Interface mutations in a nanobody against a Clostridium FMN-binding protein

The nanobody covers a patch of this FMN-binding protein where a strand runs beside a helix. The patch is rich in lysines and acidic side chains, with hydrophobic residues between them. All structures and binding effects described here come from computation, and none has been measured.

Target sequence: MIHNVKLSHLNDGVYSGEYKSGRWTNSVNVNIKDHKITKIHIVKDVIIKKDDVREKLFKKVIEKQNIDVDAISGATVTSKAYLKSIENALKK

Starting nanobody: EVQLLESGGGLVQPGGSLRLSCAASGRTSSIVLMGWFRQAPGKGREFVATIYWASGITYYGDSVKGRFTISRDNSKNTAYLQMNSLRAEDTAVYYCAADESFNKDVDDSSGYDYWGQGTQVTVSS

The predicted pose of the binder on its target:
Amino acid sequence: MIHNVKLSHLNDGVYSGEYKSGRWTNSVNVNIKDHKITKIHIVKDVIIKKDDVREKLFKKVIEKQNIDVDAISGATVTSKAYLKSIENALKK
Amino acid sequence: EVQLLESGGGLVQPGGSLRLSCAASGRTSSIVLMGWFRQAPGKGREFVATIYWASGITYYGDSVKGRFTISRDNSKNTAYLQMNSLRAEDTAVYYCAADESFNKDVDDSSGYDYWGQGTQVTVSS
Repeated sequence: MIHNVKLSHLNDGVYSGEYKSGRWTNSVNVNIKDHKITKIHIVKDVIIKKDDVREKLFKKVIEKQNIDVDAISGATVTSKAYLKSIENALKK
Repeated sequence: EVQLLESGGGLVQPGGSLRLSCAASGRTSSIVLMGWFRQAPGKGREFVATIYWASGITYYGDSVKGRFTISRDNSKNTAYLQMNSLRAEDTAVYYCAADESFNKDVDDSSGYDYWGQGTQVTVSS
């Protein structure tokens, strides 16, 4: 389950998060500046990846400024794994 | 550890065309964004165009939209900038830039970690 994050409570910085789930294990660094997500960098990617899924999903996250976005069609499990890593980075 | 090498710069008359290339080497599998900025004498770097490497989604600066086209060839790790209908104000050093991150502001030069050495484009009669 993916929860909304409150960006307004985050200071500027780089936040790291990981989601451990076998072949969907992944980790990200998320840059926050002025309470906005400005960068998402995949540090460790899922084992079976479709490169355009990451680009489409992270574009949605950045445009909405929230992780409560629809999964990419045909890649629901992978989408949720990426979103969980971002949630884990930002809820700290 | 991405290295970028630009080519294709030169002198061209107004209304002419020029094609820039930017070949990437090193850890090229990590590239997410690749594009161009330009810098005229006495000015800051101006966003020209960028492309998301995997999807091919493109973005253009307002001053070049409709005249310039960015593309890429993933098998050669090379991005291309086709510059048509060139004007004197397009005279600048053009820098290839790349990044390993998904950026909110793709037109912000501070969001790109890797830079080429630049290639001069001069539009003059």

Residues are numbered sequentially along each chain, without an antibody numbering scheme. The binder's CDR2 loop meets the target's helix around Glu55, while CDR3 follows the target's strand from Thr38 to His41 and reaches across to the helix. Every mutation is in the binder, and each variant is built on the running best and compared with it.

1. Glycine in place of Phe102 comes with tyrosine in place of Gly111. Phe102 packs against the target's Ile40, Arg54, Glu55 and Phe58 and hydrogen-bonds, backbone to backbone, with Ile40; the Gly111 backbone bonds to target Lys39. Computed binding goes down sharply, and no reliable pose emerges. Removing the ring that spans strand and helix is a likely cause, though the tyrosine may contribute.

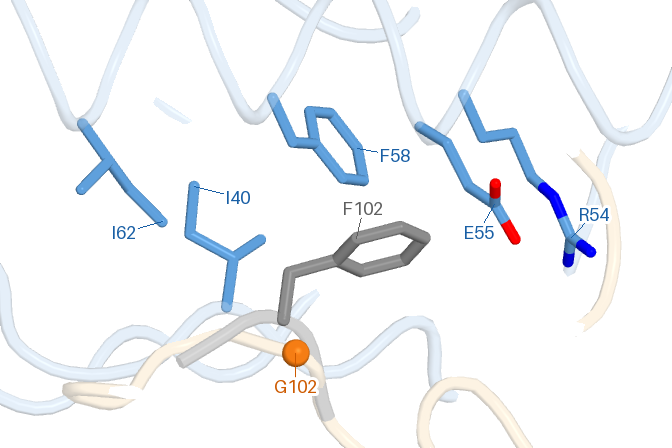
Glycine in place of Phe102, overlaid on the earlier pose near target Ile40, Arg54, Glu55 and Phe58, with the old side chain gray, the new orange and the target blue. Throughout, dashed lines are the polar contacts of just the one model drawn; the text follows the consensus of the predictions, so the two can differ.

2. This variant has leucine in place of Asn103, which rests against target Lys39, and threonine in place of Asp113, which only grazes that lysine. It is predicted to bind better and becomes the running best. Leu103 still packs on Lys39, while Thr113 makes no lasting contact. Leucine may suit the lysine's hydrocarbon stem better than a polar amide does, but the mutations' effects cannot be separated.

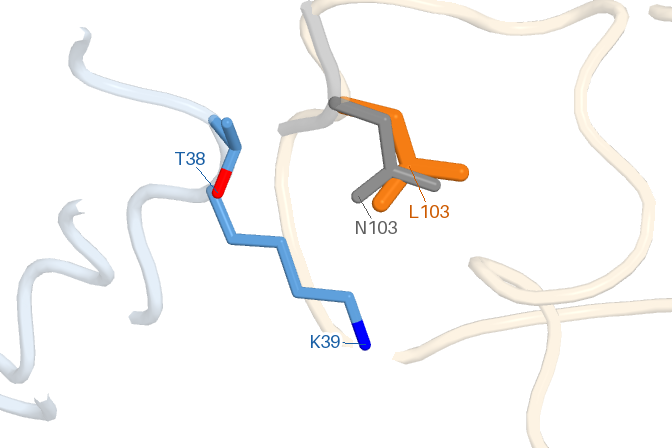
Leucine in place of Asn103, beside target Thr38 and Lys39.

3. Next come valine in place of Ile57, which packs on target Lys59, and asparagine in place of Ser101, which lies against target Lys39 and His41. The variant is far inferior by the score and has no dependable pose. Asparagine may crowd the strand, or the shorter valine may lose touch with the helix.

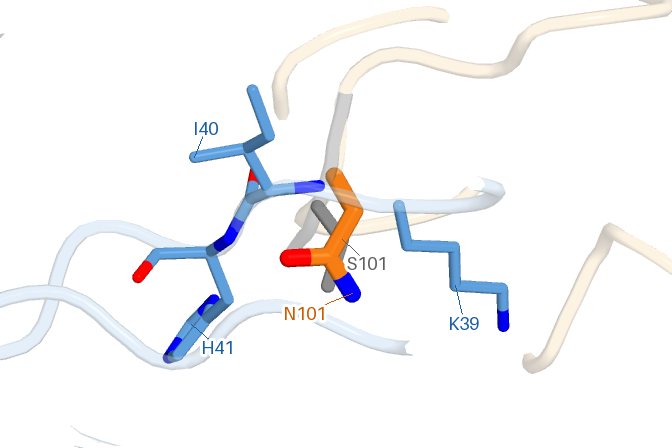
Asparagine in place of Ser101, with target Lys39, Ile40 and His41.

4. Alanine in place of Asp99 is paired with proline in place of Phe102. Asp99 forms a salt bridge with target Lys39; Phe102 bonds to the target's Ile40 backbone and here touches Glu55, Phe58, Lys59 and Ile62. Predicted binding is much worse, with placement uncertain. Either mutation could explain this: alanine has no charge, and proline lacks both the aromatic ring and a backbone NH.

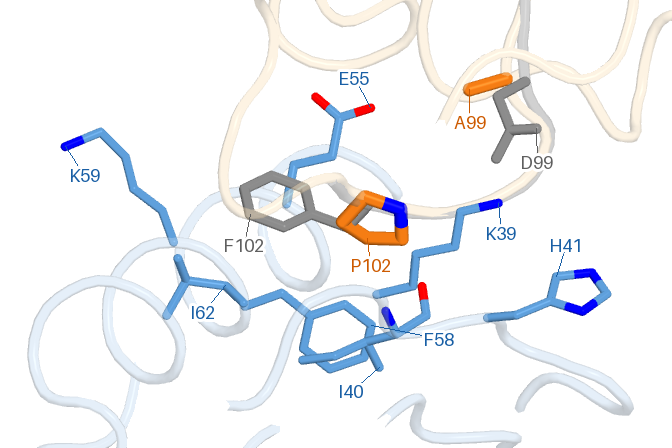
Proline in place of Phe102 and alanine in place of Asp99, overlaid on the earlier pose near target Lys39, Ile40 and Phe58.

5. The mutations are glutamate in place of Ser55, which hydrogen-bonds to target Glu55, and leucine in place of Phe102, which lies between strand and helix. Computed binding goes down steeply, leaving no credible pose. The new carboxylate may be repelled by the target's Glu55, and leucine may fill the ring's space poorly.

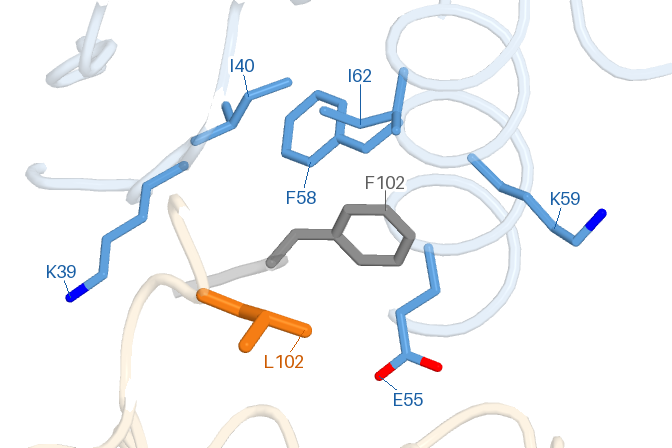
Leucine in place of Phe102, overlaid on the earlier pose near target Ile40, Glu55, Phe58 and Ile62.

6. Asparagine in place of Asp99 and tyrosine in place of Leu103 alter the salt bridge and the packing at target Lys39, respectively. This variant is predicted to bind far worse and cannot be placed with confidence. Asparagine keeps aspartate's shape without its charge, which suggests the charge matters, although tyrosine's bulk is an equally possible cause.

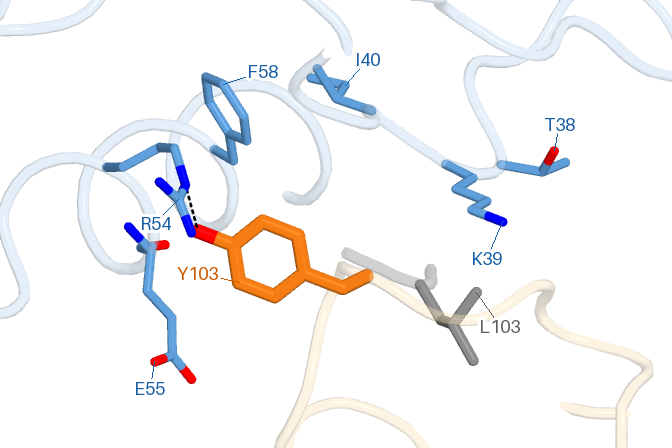
Tyrosine in place of Leu103, with target Thr38, Lys39, Ile40 and Phe58.

7. Here glutamate in place of Tyr59, which only brushes target Lys59, joins glutamate in place of Asp99, the salt-bridge partner of target Lys39. By the score the result is greatly inferior, and its pose is unreliable. Position 99 stays negative, so perhaps the bridge needs aspartate's shorter reach, or the binder's own structure depends on Tyr59.

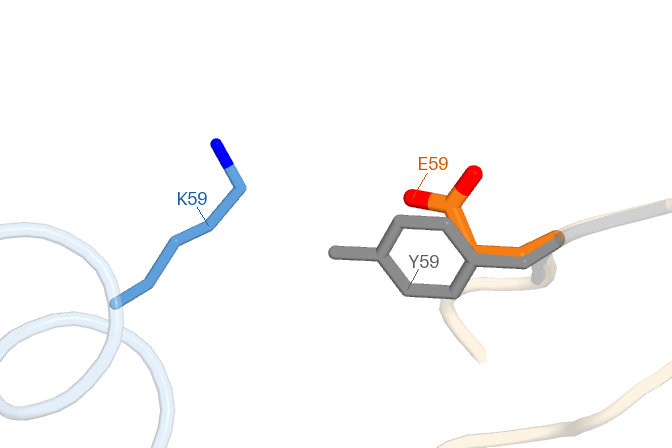
Glutamate in place of Tyr59, overlaid on the earlier pose beside target Lys59.

8. This variant carries leucine in place of Ser55 and leucine in place of Gly111. The serine bonds to and packs on target Glu55, and the glycine offers only a backbone bond to target Lys39. Computed binding goes up, and both mutations enter the running best. Leu55 gives up serine's side-chain bond but keeps the backbone one, and packs on the target's Asp52, Glu55 and Lys56. Leu111 keeps its backbone bond and adds packing on Lys39, while binder Lys104 now reaches target Gln65. Covering the carbon portions of charged side chains probably helps, though neither leucine is tested alone.

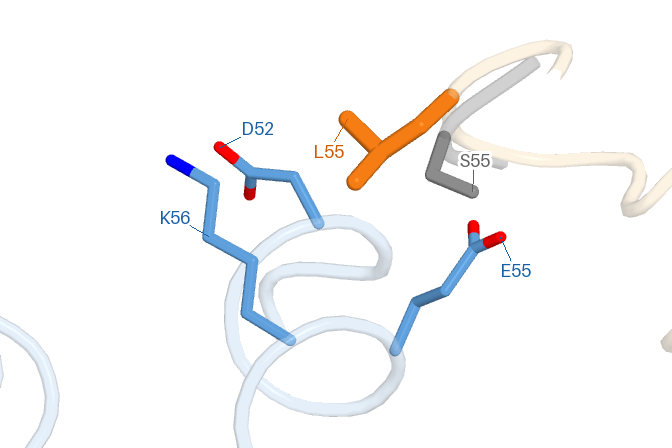
Leucine in place of Ser55, against target Asp52, Glu55 and Lys56.

9. Phenylalanine in place of Leu55, on the target's helix, accompanies proline in place of Leu111, on target Lys39. The variant is predicted to bind much worse, with no settled pose. The rigid aromatic ring may fit the helix poorly, and proline may distort the backbone that bonds to Lys39.

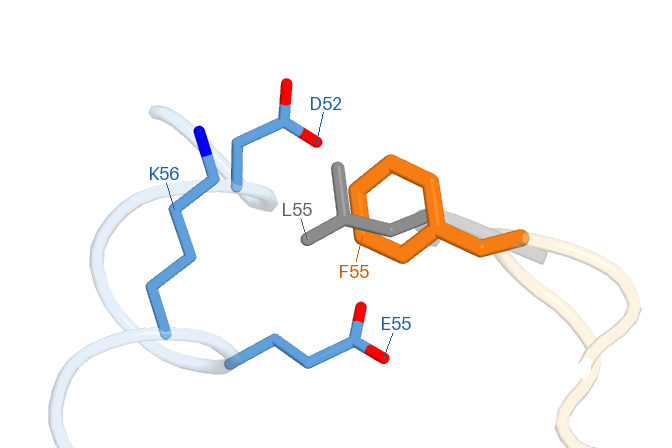
Phenylalanine in place of Leu55, near target Asp52, Glu55 and Lys56.

10. Asparagine in place of Tyr52, which packs on target Glu55, is combined with histidine in place of Ser101, next to target Lys39 and His41. Computed binding goes down by a wide margin, and the docking is doubtful. Asparagine offers less packing surface than tyrosine, while histidine may be too large beside the strand.

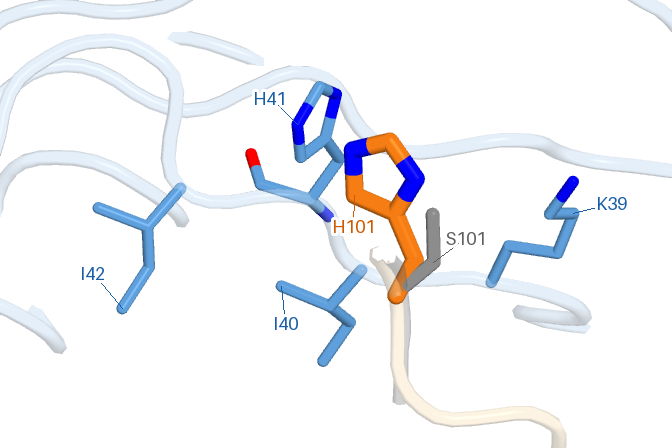
Histidine in place of Ser101, overlaid on the earlier pose near target Lys39 and His41.

11. Tryptophan in place of Leu55 and glutamate in place of Leu111 change the side chains covering the target's Glu55 region and Lys39. The variant is far inferior by the score, with no trustworthy pose. Tryptophan may be oversized. Glutamate could in principle pair with the lysine, but any such benefit fails to rescue this combination.

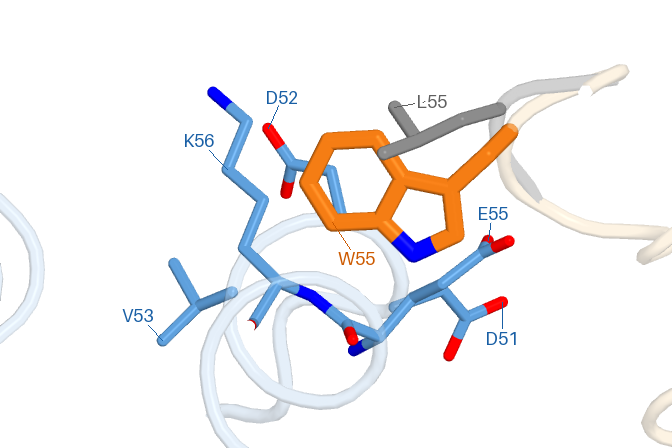
Tryptophan in place of Leu55, overlaid on the earlier pose near target Asp52, Glu55 and Lys56.

12. Threonine in place of Ser101 comes with leucine in place of Phe102. Ser101 touches target Lys39 and His41, and Phe102 now packs on target Arg54, Glu55 and Phe58. Predicted binding is far worse, and no clear pose forms. Both mutations are conservative, which hints that this stretch of CDR3 needs a close fit in at least one of these positions.

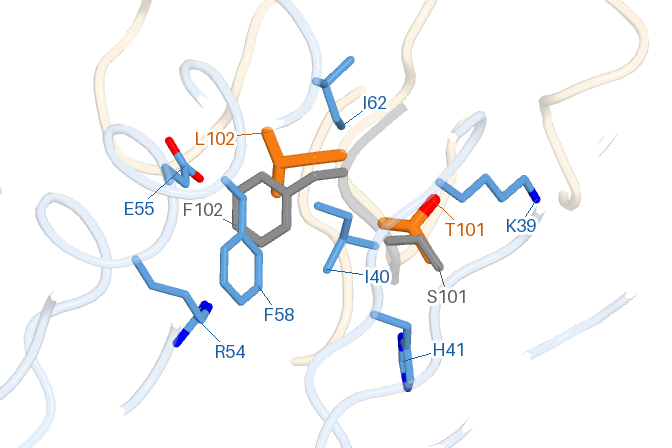
Leucine in place of Phe102 and threonine in place of Ser101, with target Lys39, His41, Glu55 and Phe58.

13. This variant takes isoleucine in place of Leu55, on the helix around target Glu55, and asparagine in place of Ser101, by target Lys39 and His41. Computed binding goes down heavily, without a convincing pose. The same asparagine appears in variant 3, making it the likelier culprit, though isoleucine's different branching could also matter.

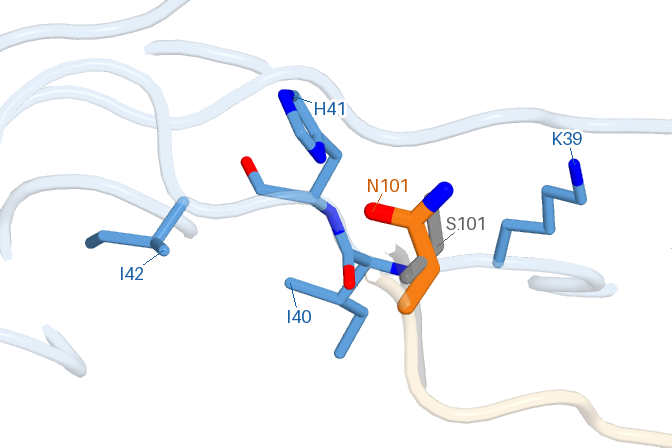
Asparagine in place of Ser101, with target Lys39, Ile40, His41 and Ile42.

14. Aspartate in place of Tyr52 and lysine in place of Leu55 replace side chains that both pack on target Glu55. The variant is predicted to bind much worse. Neither new residue keeps a stable contact, binder Ala54 loses its packing on target Asp51 and Glu55, and Ser101 leaves target His41. Binder Val32, Ser101 and Phe102 gain contacts with the target's Glu55, Ile40 backbone and Lys59, respectively. CDR2 seems to pull away, perhaps from lost packing or repulsion of the aspartate by the acidic helix.

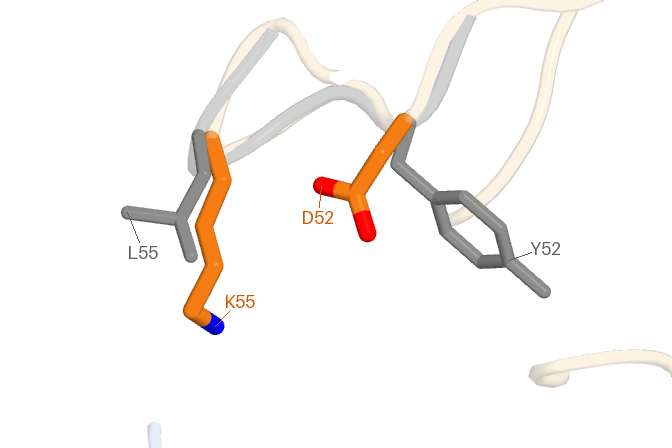
Lysine in place of Leu55 and aspartate in place of Tyr52, with the old binder overlaid on the new pose and no target residue near enough to draw.

15. Aspartate in place of Leu55, which covers target Asp52, Glu55 and Lys56, is paired with serine in place of Asp99, which bridges to target Lys39. The score rates this variant far inferior, and its pose is uncertain. It puts a negative charge near target acids and removes one beside a lysine, and either could be costly.

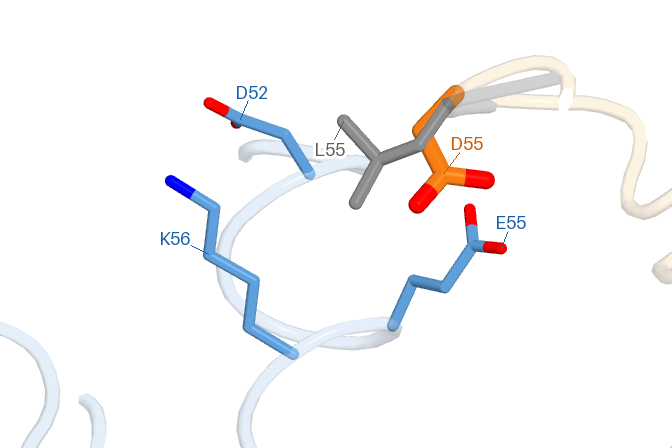
Aspartate in place of Leu55, overlaid on the earlier pose near target Asp52, Glu55 and Lys56.

16. The mutations are tyrosine in place of Glu100, which only skims target His41, and aspartate in place of Thr113, which hardly reaches target Lys39. Computed binding goes up, and this becomes the running best. Tyr100 also just grazes His41, so contacts do not explain any part it plays. Asp113, the starting residue restored, now forms a salt bridge with Lys39. That may help, but this aspartate made little contact at the start and variant 2 improved without it, so its value probably depends on its surroundings.

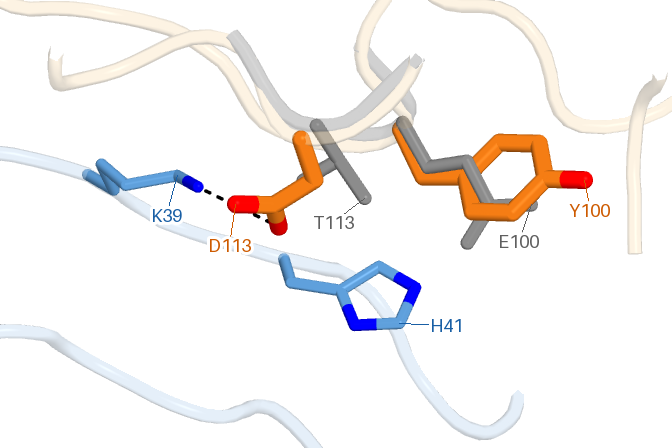
Aspartate in place of Thr113 and tyrosine in place of Glu100, with target Lys39 and His41.

Variant 16 is the best design overall. It has a confidently modelled interface and is predicted to bind far better than the starting nanobody, from which it differs by Leu55, Tyr100, Leu103 and Leu111.

Final nanobody: EVQLLESGGGLVQPGGSLRLSCAASGRTSSIVLMGWFRQAPGKGREFVATIYWALGITYYGDSVKGRFTISRDNSKNTAYLQMNSLRAEDTAVYYCAADYSFLKDVDDSSLYDYWGQGTQVTVSS

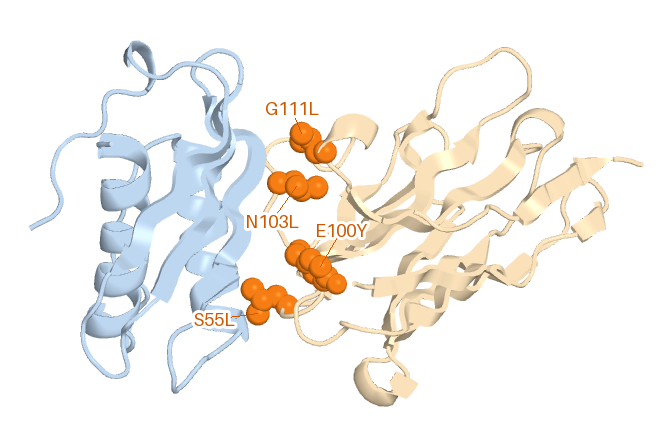
The whole final complex, with the target pale blue, the binder pale orange and side chains that differ from the start as orange spheres.

On the strand, the predictions favor surrounding target Lys39 with both charge and nonpolar packing: aspartates at binder positions 99 and 113, and leucines at 103 and 111. They favor a small serine at 101, beside target His41, and phenylalanine at 102, bonding to the target's Ile40 backbone while its ring meets Arg54, Glu55 and Phe58. Binder Lys104, never varied, extends the backbone pairing to target Thr38.

On the helix, the predictions favor uncharged packing around target Glu55 by binder Tyr52, Ala54 and Leu55, with Tyr59 hydrogen-bonding to target Lys59. They disfavor variants that replace Asp99 or Phe102, enlarge Ser101, introduce proline at 102 or 111, or put charged or aromatic side chains at 55. Because every mutation is tested with a partner, these preferences describe combinations more surely than single residues.